Student: The target is the NTF2 fold immunity protein of a polymorphic toxin system from Hymenobacter, or possibly one domain of it: MRTKPGLQAVLLPDQATAVTVVEPLLFRIYGKDNIVRQRPYEAYLIDGFWYVSGTLPNGCDGGVFEIILNAKDSQVLQVTHGK

The starting binder is this nanobody: DVQLVESGGGLVHPGGSLRLSCAASGRTSSIRVMGWFRQAPGKDREFVAAILRRSGITYYADSVQGRFTISRDNDKNSVYLQMNSLKPEDTAVYYCAAIARVRDGGEPVLREYWGRGTQVTVSS

Co-folded model of the target and the binder:
């Protein structure tokens, strides 16, 4: 199916785009150093929605971010961080 | 890995209520999010509600906001969907879904899991 140009296209079509788009928002909310240490992020697309989370090494305490976005228009549906 | 089994579907009159349950088994500690989707005949499957396992934060589709409530019991590895003020438009097969972190070839990855679905029919 051919997509139309402009804002009607799926804005977050793959994992690389999704994980890149979330960083500016998360840096603003939770701090850049805090978010960067949670790389590599994990992401999964289910039924048009991206779930993205940070990771921590085994045995590390602390929380990670979780964010849910609409893949079509990048609307943030939920953002949270364990502390 | 993870298995999901829905229950609680049935036939109700408009304005009635139903409570759906979804029991997870297998590697349930790896579940990150659980939720409900639905599909009416001839229509695309649509999101209904989700709950994050760790935080308990919920999100709802606009069409069910205020009428449906998702909740969890982490000890029983279950989520529930309380459906109130049901309308004929809510008629659909309701599917439980989860995103879980599993190991594939030694590398952790996220995968989706789905139940078989349970029928909800709202009719006079």
């Amino acid at each position: 199916m051919r997509t139309k140009p402009g804002l009607q296209a799926v804005l977050l079509p793959d994992q690389a785009t999704a994980v890149t788009v979330v960083e500016p928002l998360l840096f603003r909310i939770y701090g850049k150093d805090n978010i960067v240490r949670q790389r590599p992020y994990e992401a999964y697309l289910i039924d048009g929605f991206w779930y993205v989370s940070g990771t921590l090494p085994n045995g590390c305490d602390g929380g990670v971010f979780e964010i849910i976005l609409n893949a079509k228009d990048s609307q943030v549906l939920q953002v949270t961080h364990g502390k | 890995d993870v298995q999901l089994v829905e229950s609680g579907g049935g036939l109700v009159h408009p304005g009635g209520s139903l409570r759906l349950s979804c029991a997870a088994s297998g590697r349930t500690s790896s579940i990150r999010v659980m939720g409900w989707f639905r599909q009416a005949p001839g229509k695309d499957r649509e999101f209904v509600a989700a709950i994050l396992r760790r935080s308990g934060i919920t999100y709802y589709a606009d069409s069910v906001q205020g009428r449906f409530t998702i909740s969890r019991d982490n000890d029983k590895n279950s989520v529930y969907l309380q459906m109130n003020s049901l309308k004929p438009e809510d008629t659909a097969v309701y599917y439980c879904a989860a995103i879980a972190r599993v190991r594939d070839g030694g590398e952790p990855v996220l995968r989706e899991y789905w139940g078989r679905g349970t029928q909800v029919t709202v009719s006079s």

Where do they meet?

Tutor: Mostly on the target's strands, which present aromatic Tyr44, Phe49 and Tyr51, aliphatic Ile46, Ile68 and Leu77, acidic Glu42 and Glu66, and polar Ser53, Gln78 and Thr80. Asp47 lies in a loop. Numbering is sequential along each chain, rather than by an antibody scheme. The structures are predicted, and every change in binding is a computer model's assessment of them, not a measurement.

Student: Each mutation goes into the best nanobody so far, the parent. What does p.Arg32Val do in CDR1?

Tutor: It is predicted to weaken binding greatly. Arg32 forms a salt bridge with the target's Glu42, hydrogen-bonds to Ser53 and lies against Tyr51. Valine has neither the reach nor the polar tip for that, and the design has no reliable placement on the target.

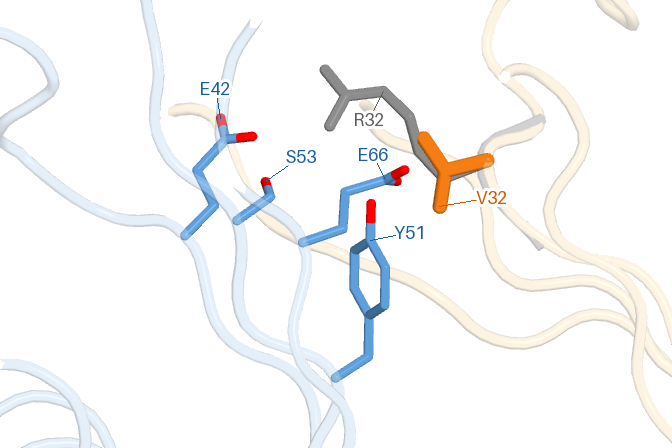
p.Arg32Val overlaid on the parent's pose near Glu42, Tyr51 and Ser53, with the old side chain gray, the new one orange and target residues blue. The close-ups each come from a single predicted structure, whose polar contacts are dashed; the text goes by what most predictions agree on, which may be fewer bonds.

Student: And p.Leu110Tyr, in CDR3?

Tutor: That is expected to hurt badly. Leu110 nestles among the target's Glu42, Ala43, Tyr44 and Tyr51. Tyrosine's longer, rigid ring may not fit there, though the complex is too uncertain to show it.

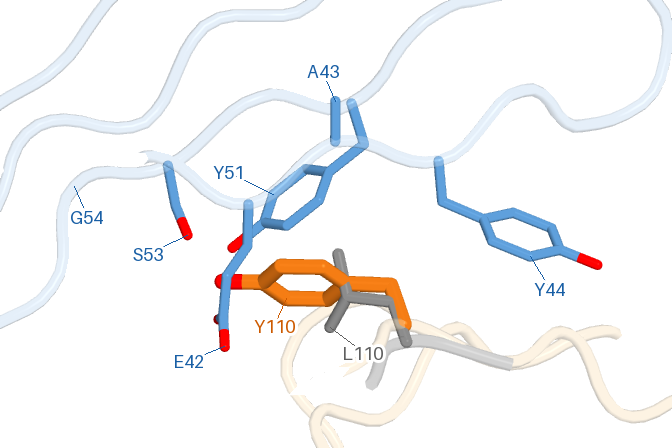
p.Leu110Tyr overlaid on the parent's pose, among target Glu42, Ala43, Tyr44 and Tyr51.

Student: What about p.Glu112Gly, in the same loop?

Tutor: It is predicted to strengthen binding, and this design becomes the parent. Glu112 hydrogen-bonds to the target's Tyr44 and leans on both it and Ile46; glycine bonds to Tyr44 through its backbone. In the framework, Phe37 gains contact with the target's Phe49, and Trp114 with Asp47. Removing a charged side chain beside a hydrophobic patch may let the surfaces settle closer.

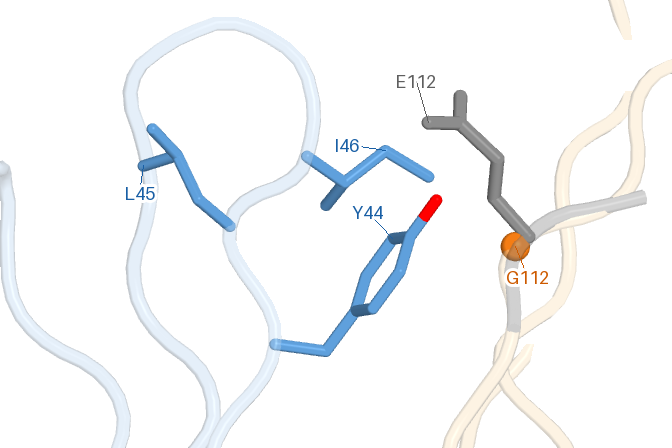
p.Glu112Gly beside target Tyr44 and Ile46.

Student: How does p.Arg111Phe, next door, compare?

Tutor: It is far inferior by the score, with no dependable binding arrangement. Arg111 only grazes the target's Tyr44, so its contacts don't explain so large a loss.

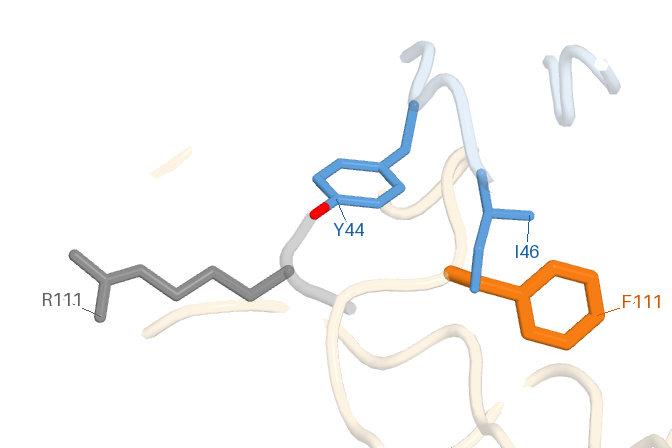
p.Arg111Phe overlaid on the parent's pose, near target Tyr44 and Ile46.

Student: What happens with p.Leu52Phe in CDR2?

Tutor: This design is expected to be a stronger binder and takes over as parent. Leu52 just skims the target's Tyr51, Glu66, Ile68 and Thr80, whereas phenylalanine presses against Glu66, Ile68, Gln78 and Thr80. The broad ring seems to fill space that leucine leaves open. The nanobody's Arg32 also gains a hydrogen bond to Tyr51.

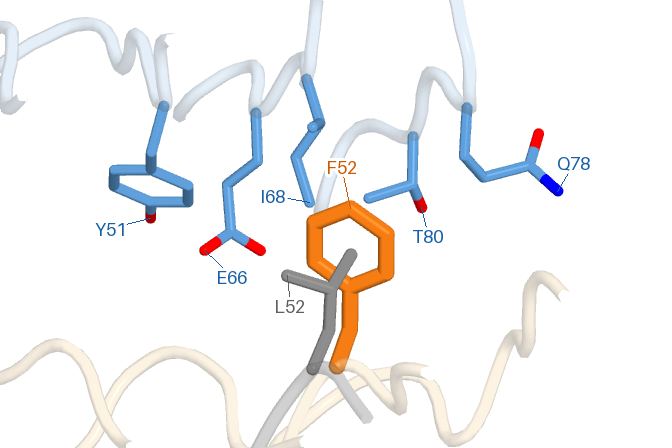
p.Leu52Phe among target Tyr51, Glu66, Ile68, Gln78 and Thr80.

Student: Back in CDR1, what about p.Arg32Gln?

Tutor: Binding is predicted to weaken sharply. In this parent, Arg32 rests on the target's Tyr51 and hydrogen-bonds to it and Ser53. Glutamine can donate hydrogen bonds too, yet gives no trustworthy complex. Taken with valine, that suggests arginine's length or charge matters near this acidic part of the target.

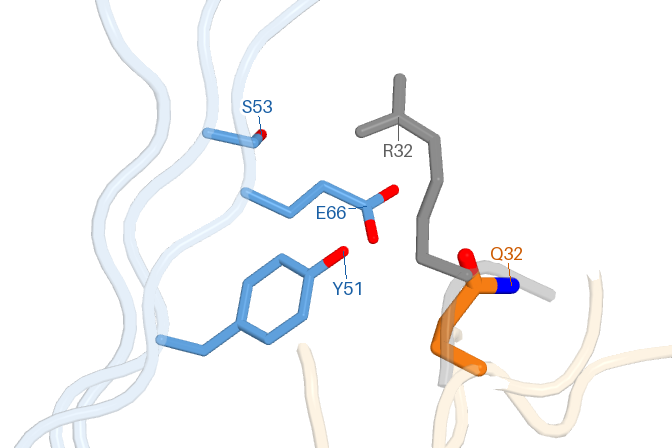
p.Arg32Gln near target Tyr51, Ser53 and Glu66.

Student: And p.Leu110Ser in CDR3?

Tutor: Expect a much weaker binder, whose position on the target is unresolved. Serine is small and polar, so it probably cannot replace leucine's nonpolar contact with the target's Tyr44 and Tyr51.

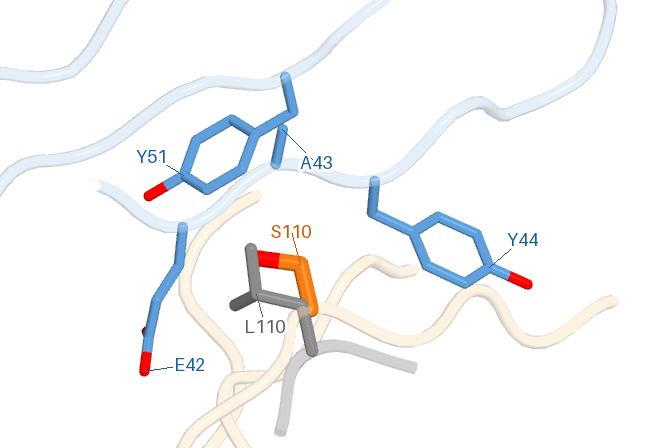
p.Leu110Ser overlaid on the parent's pose, among target Glu42, Ala43, Tyr44 and Tyr51.

Student: How does p.Ile57Ala fare in CDR2?

Tutor: It is about level by the score, so the parent stays. Alanine touches the target's Gln78 as isoleucine does, and the nanobody's Ser55 picks up contact and a hydrogen bond with Thr80. Isoleucine's extra bulk appears dispensable.

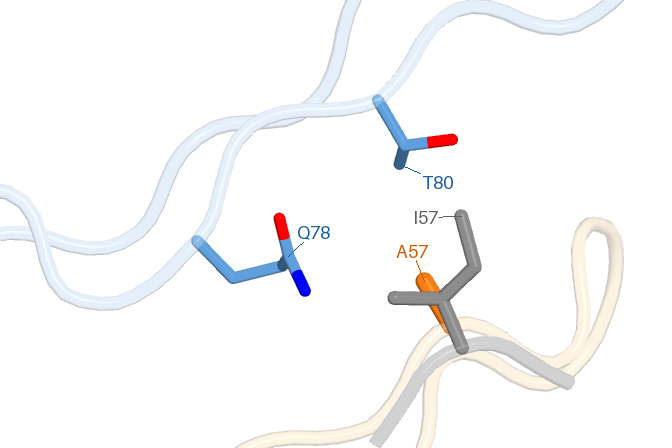
p.Ile57Ala beside target Gln78 and Thr80.

Student: What does p.Gly112Ile do in CDR3?

Tutor: It is expected to hurt severely, and no convincing complex emerges. Gly112 makes a backbone hydrogen bond to the target's Tyr44. Isoleucine branches right beside the backbone, unlike glycine or the original glutamate, and may obstruct that close approach.

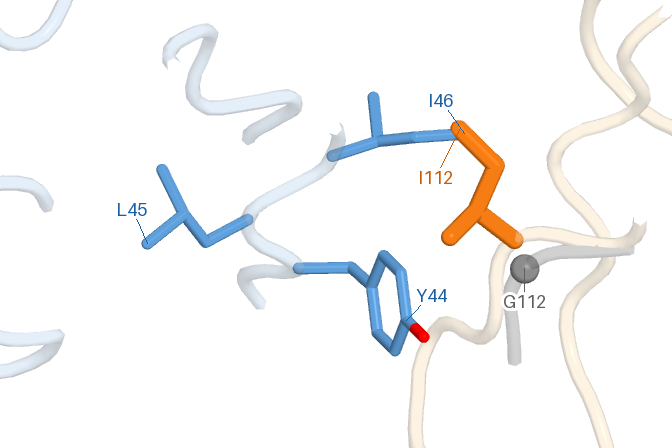
p.Gly112Ile overlaid on the parent's pose, beside target Tyr44 and Ile46.

Student: And p.Ser55Asn, in CDR2?

Tutor: Predicted binding is essentially unchanged, and serine stays. It only brushes the target's Thr80, while asparagine hydrogen-bonds to it. The new bond may simply replace bonds to water, leaving little net gain.

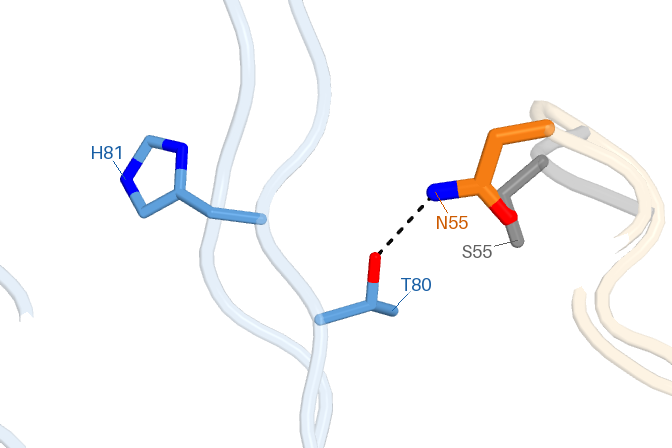
p.Ser55Asn near target Thr80 and His81.

Student: What about p.Phe52Lys, in that loop too?

Tutor: That design is far inferior by the score. The ring covers the target's Glu66, Ile68, Gln78 and Thr80. Lysine might seem a partner for Glu66, but no reliable arrangement is found. A flexible, charged chain is probably a poor substitute for a flat, nonpolar surface.

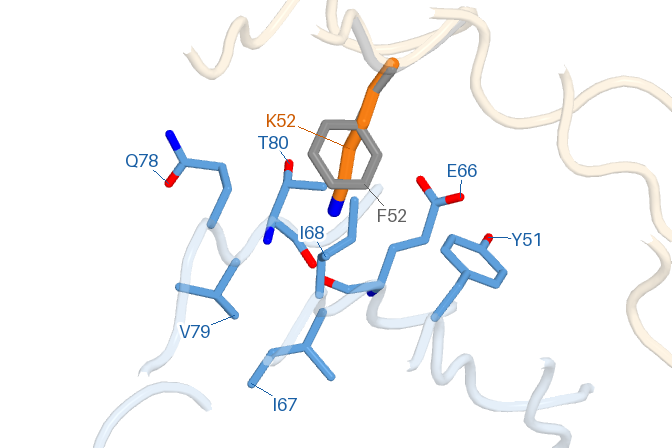
p.Phe52Lys overlaid on the parent's pose, near target Glu66, Ile68, Gln78 and Thr80.

Student: Further along CDR2, what comes of p.Tyr59Phe?

Tutor: It is expected to help, and the design is the new parent. Tyr59 lies against the target's Leu77; phenylalanine reaches Ile68 and Gln78 as well. Without its hydroxyl, the ring presumably sits more easily in this greasy patch. The framework adds contact too, Arg45 with the target's Asp47 and Phe47 with Leu77.

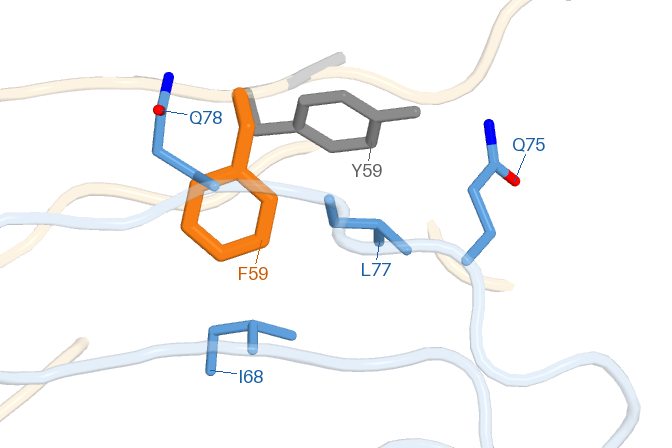
p.Tyr59Phe beside target Ile68, Leu77 and Gln78.

Student: And p.Ile99Phe in CDR3?

Tutor: A large loss of binding is predicted, with the docking left uncertain. Ile99 fits against the target's Tyr44, Ile46 and Tyr51. Phenylalanine is hydrophobic too, so size or shape is the likely problem.

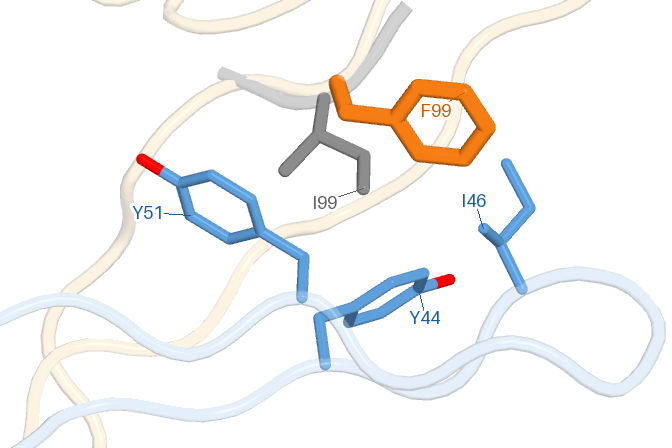
p.Ile99Phe overlaid on the parent's pose, among target Tyr44, Ile46 and Tyr51.

Student: How about p.Ala97Tyr, at the base of CDR3?

Tutor: This is expected to be a weaker binder. Alanine scarcely reaches the target's Ile46, while tyrosine makes firm contact with it. That added contact doesn't explain the loss, though the ring might crowd its neighbours.

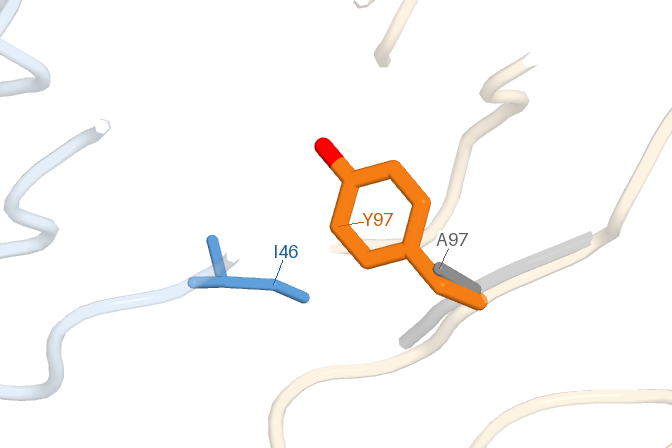
p.Ala97Tyr beside target Ile46.

Student: What does p.Phe52Ser do in CDR2?

Tutor: It is predicted to weaken binding substantially. In this parent the ring spans the target's Tyr51, Glu66, Ile68, Gln78 and Thr80; serine offers only a hydrogen bond to Glu66. The nanobody's Ile57 gains contact with Thr80, but Arg32 loses its bonds to Tyr51 and Ser53, and Phe59 leaves Leu77. The ring seems to support the surrounding interface as well.

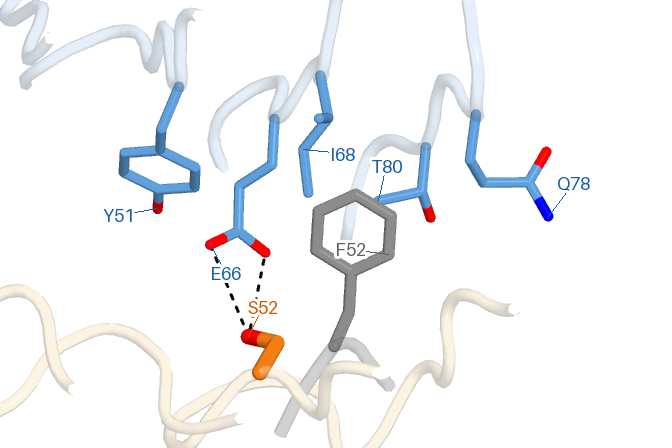
p.Phe52Ser among target Tyr51, Glu66, Ile68, Gln78 and Thr80.

Student: And p.Leu110His in CDR3?

Tutor: By the score, it is much inferior. Histidine keeps leucine's contacts with the target's Glu42, Tyr44 and Tyr51 and hydrogen-bonds to Glu42, but loses Ala43. The nanobody's Arg32 gives up its bonds to Tyr51 and Ser53, and Arg45 fits less closely against Asp47. Together with tyrosine and serine, this suggests the spot needs leucine's shape and nonpolar character.

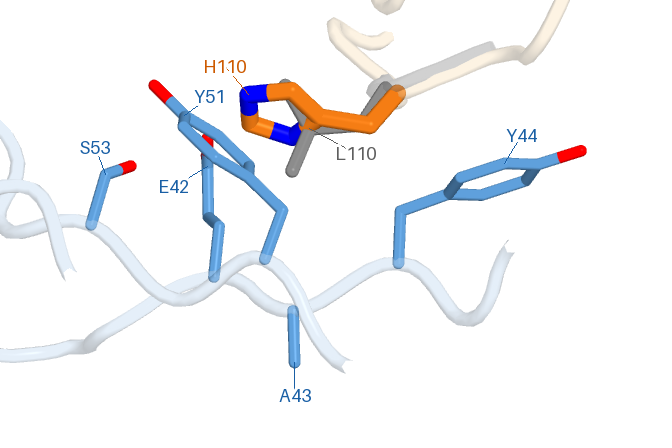
p.Leu110His among target Glu42, Ala43, Tyr44 and Tyr51.

Student: What about p.Phe52Asp in CDR2?

Tutor: It is expected to hurt greatly, leaving no credible placement. Aspartate would give up the ring's broad contact and bring a negative charge near the target's Glu66. Repulsion may contribute, but lysine and serine fare badly too, so the lost ring is the likelier shared cause.

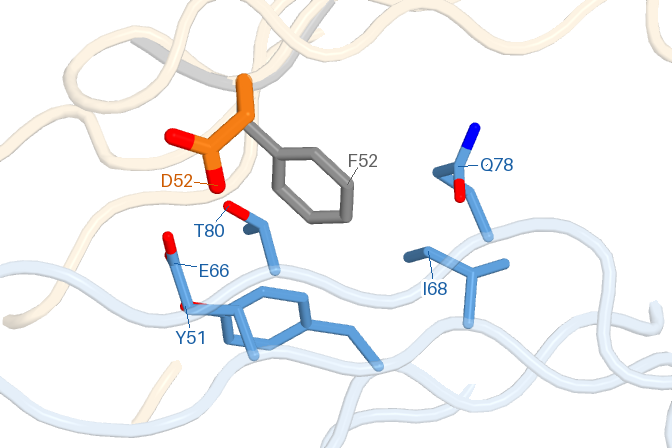
p.Phe52Asp overlaid on the parent's pose, near target Tyr51, Glu66 and Ile68.

Student: And p.Gly112Ala in CDR3?

Tutor: It makes no clear difference to predicted binding, so glycine remains. Alanine trades the backbone hydrogen bond to the target's Tyr44 for nonpolar contact with it. The nanobody's Phe37 gains Ile46 and Ile57 gains Thr80, while Arg45 loosens against Asp47 and Ile99 loses Tyr44. A methyl group apparently fits where isoleucine does not.

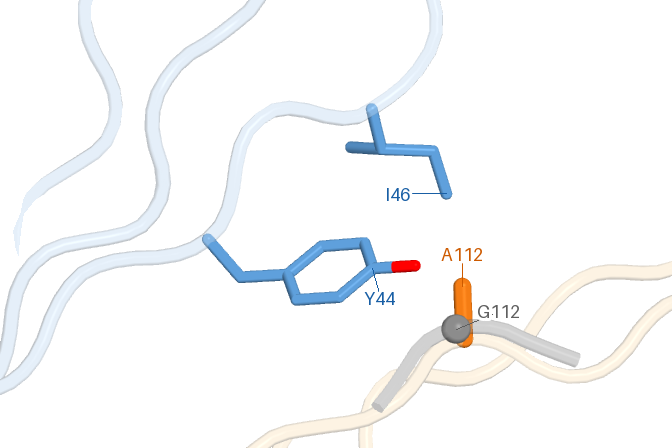
p.Gly112Ala beside target Tyr44 and Ile46.

Student: Which design is best overall?

Tutor: The one carrying p.Glu112Gly, p.Leu52Phe and p.Tyr59Phe. It is expected to be a far stronger binder than the start, and its interface is predicted with confidence: DVQLVESGGGLVHPGGSLRLSCAASGRTSSIRVMGWFRQAPGKDREFVAAIFRRSGITFYADSVQGRFTISRDNDKNSVYLQMNSLKPEDTAVYYCAAIARVRDGGEPVLRGYWGRGTQVTVSS

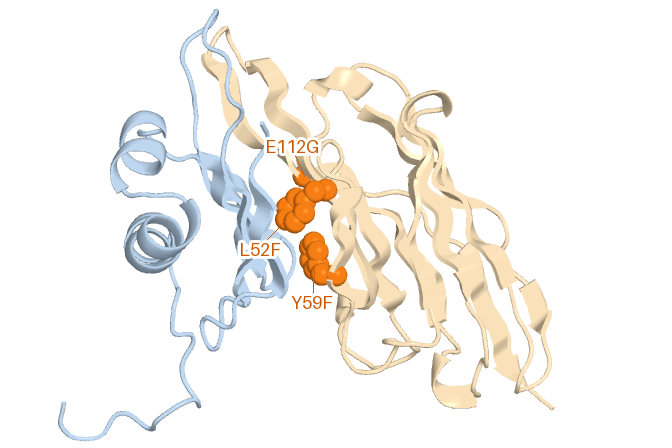
The final complex, with the target pale blue, the nanobody pale orange and the side chains that differ from the start as orange spheres.

Student: So what does this target want from a binder?

Tutor: The predictions favor closely fitted nonpolar side chains across its strands. In CDR2, that means phenylalanine at 52, over the target's Tyr51, Glu66, Ile68, Gln78 and Thr80, and at 59, against Ile68 and Leu77. In CDR3, they favor aliphatic Ile99 and Leu110 against the target's Tyr44 and Tyr51, with glycine or alanine at 112.

Among polar residues, they favor keeping Arg32 for its bonds to the target's Tyr51 and Ser53, and Arg111 for reasons the contacts leave unclear. The nanobody's Arg45 and Arg101 form salt bridges with Asp47 and Glu42, and its framework aromatics cover Ile46 and Phe49, though no mutation tests these. Positions 55 and 57 appear more forgiving.

The predictions argue against the rings tried at 97, 99, 110 and 111, isoleucine at 112, and small polar or charged residues at 52. They also disfavor giving up a snug nonpolar fit at 52 or 110 for a new hydrogen bond.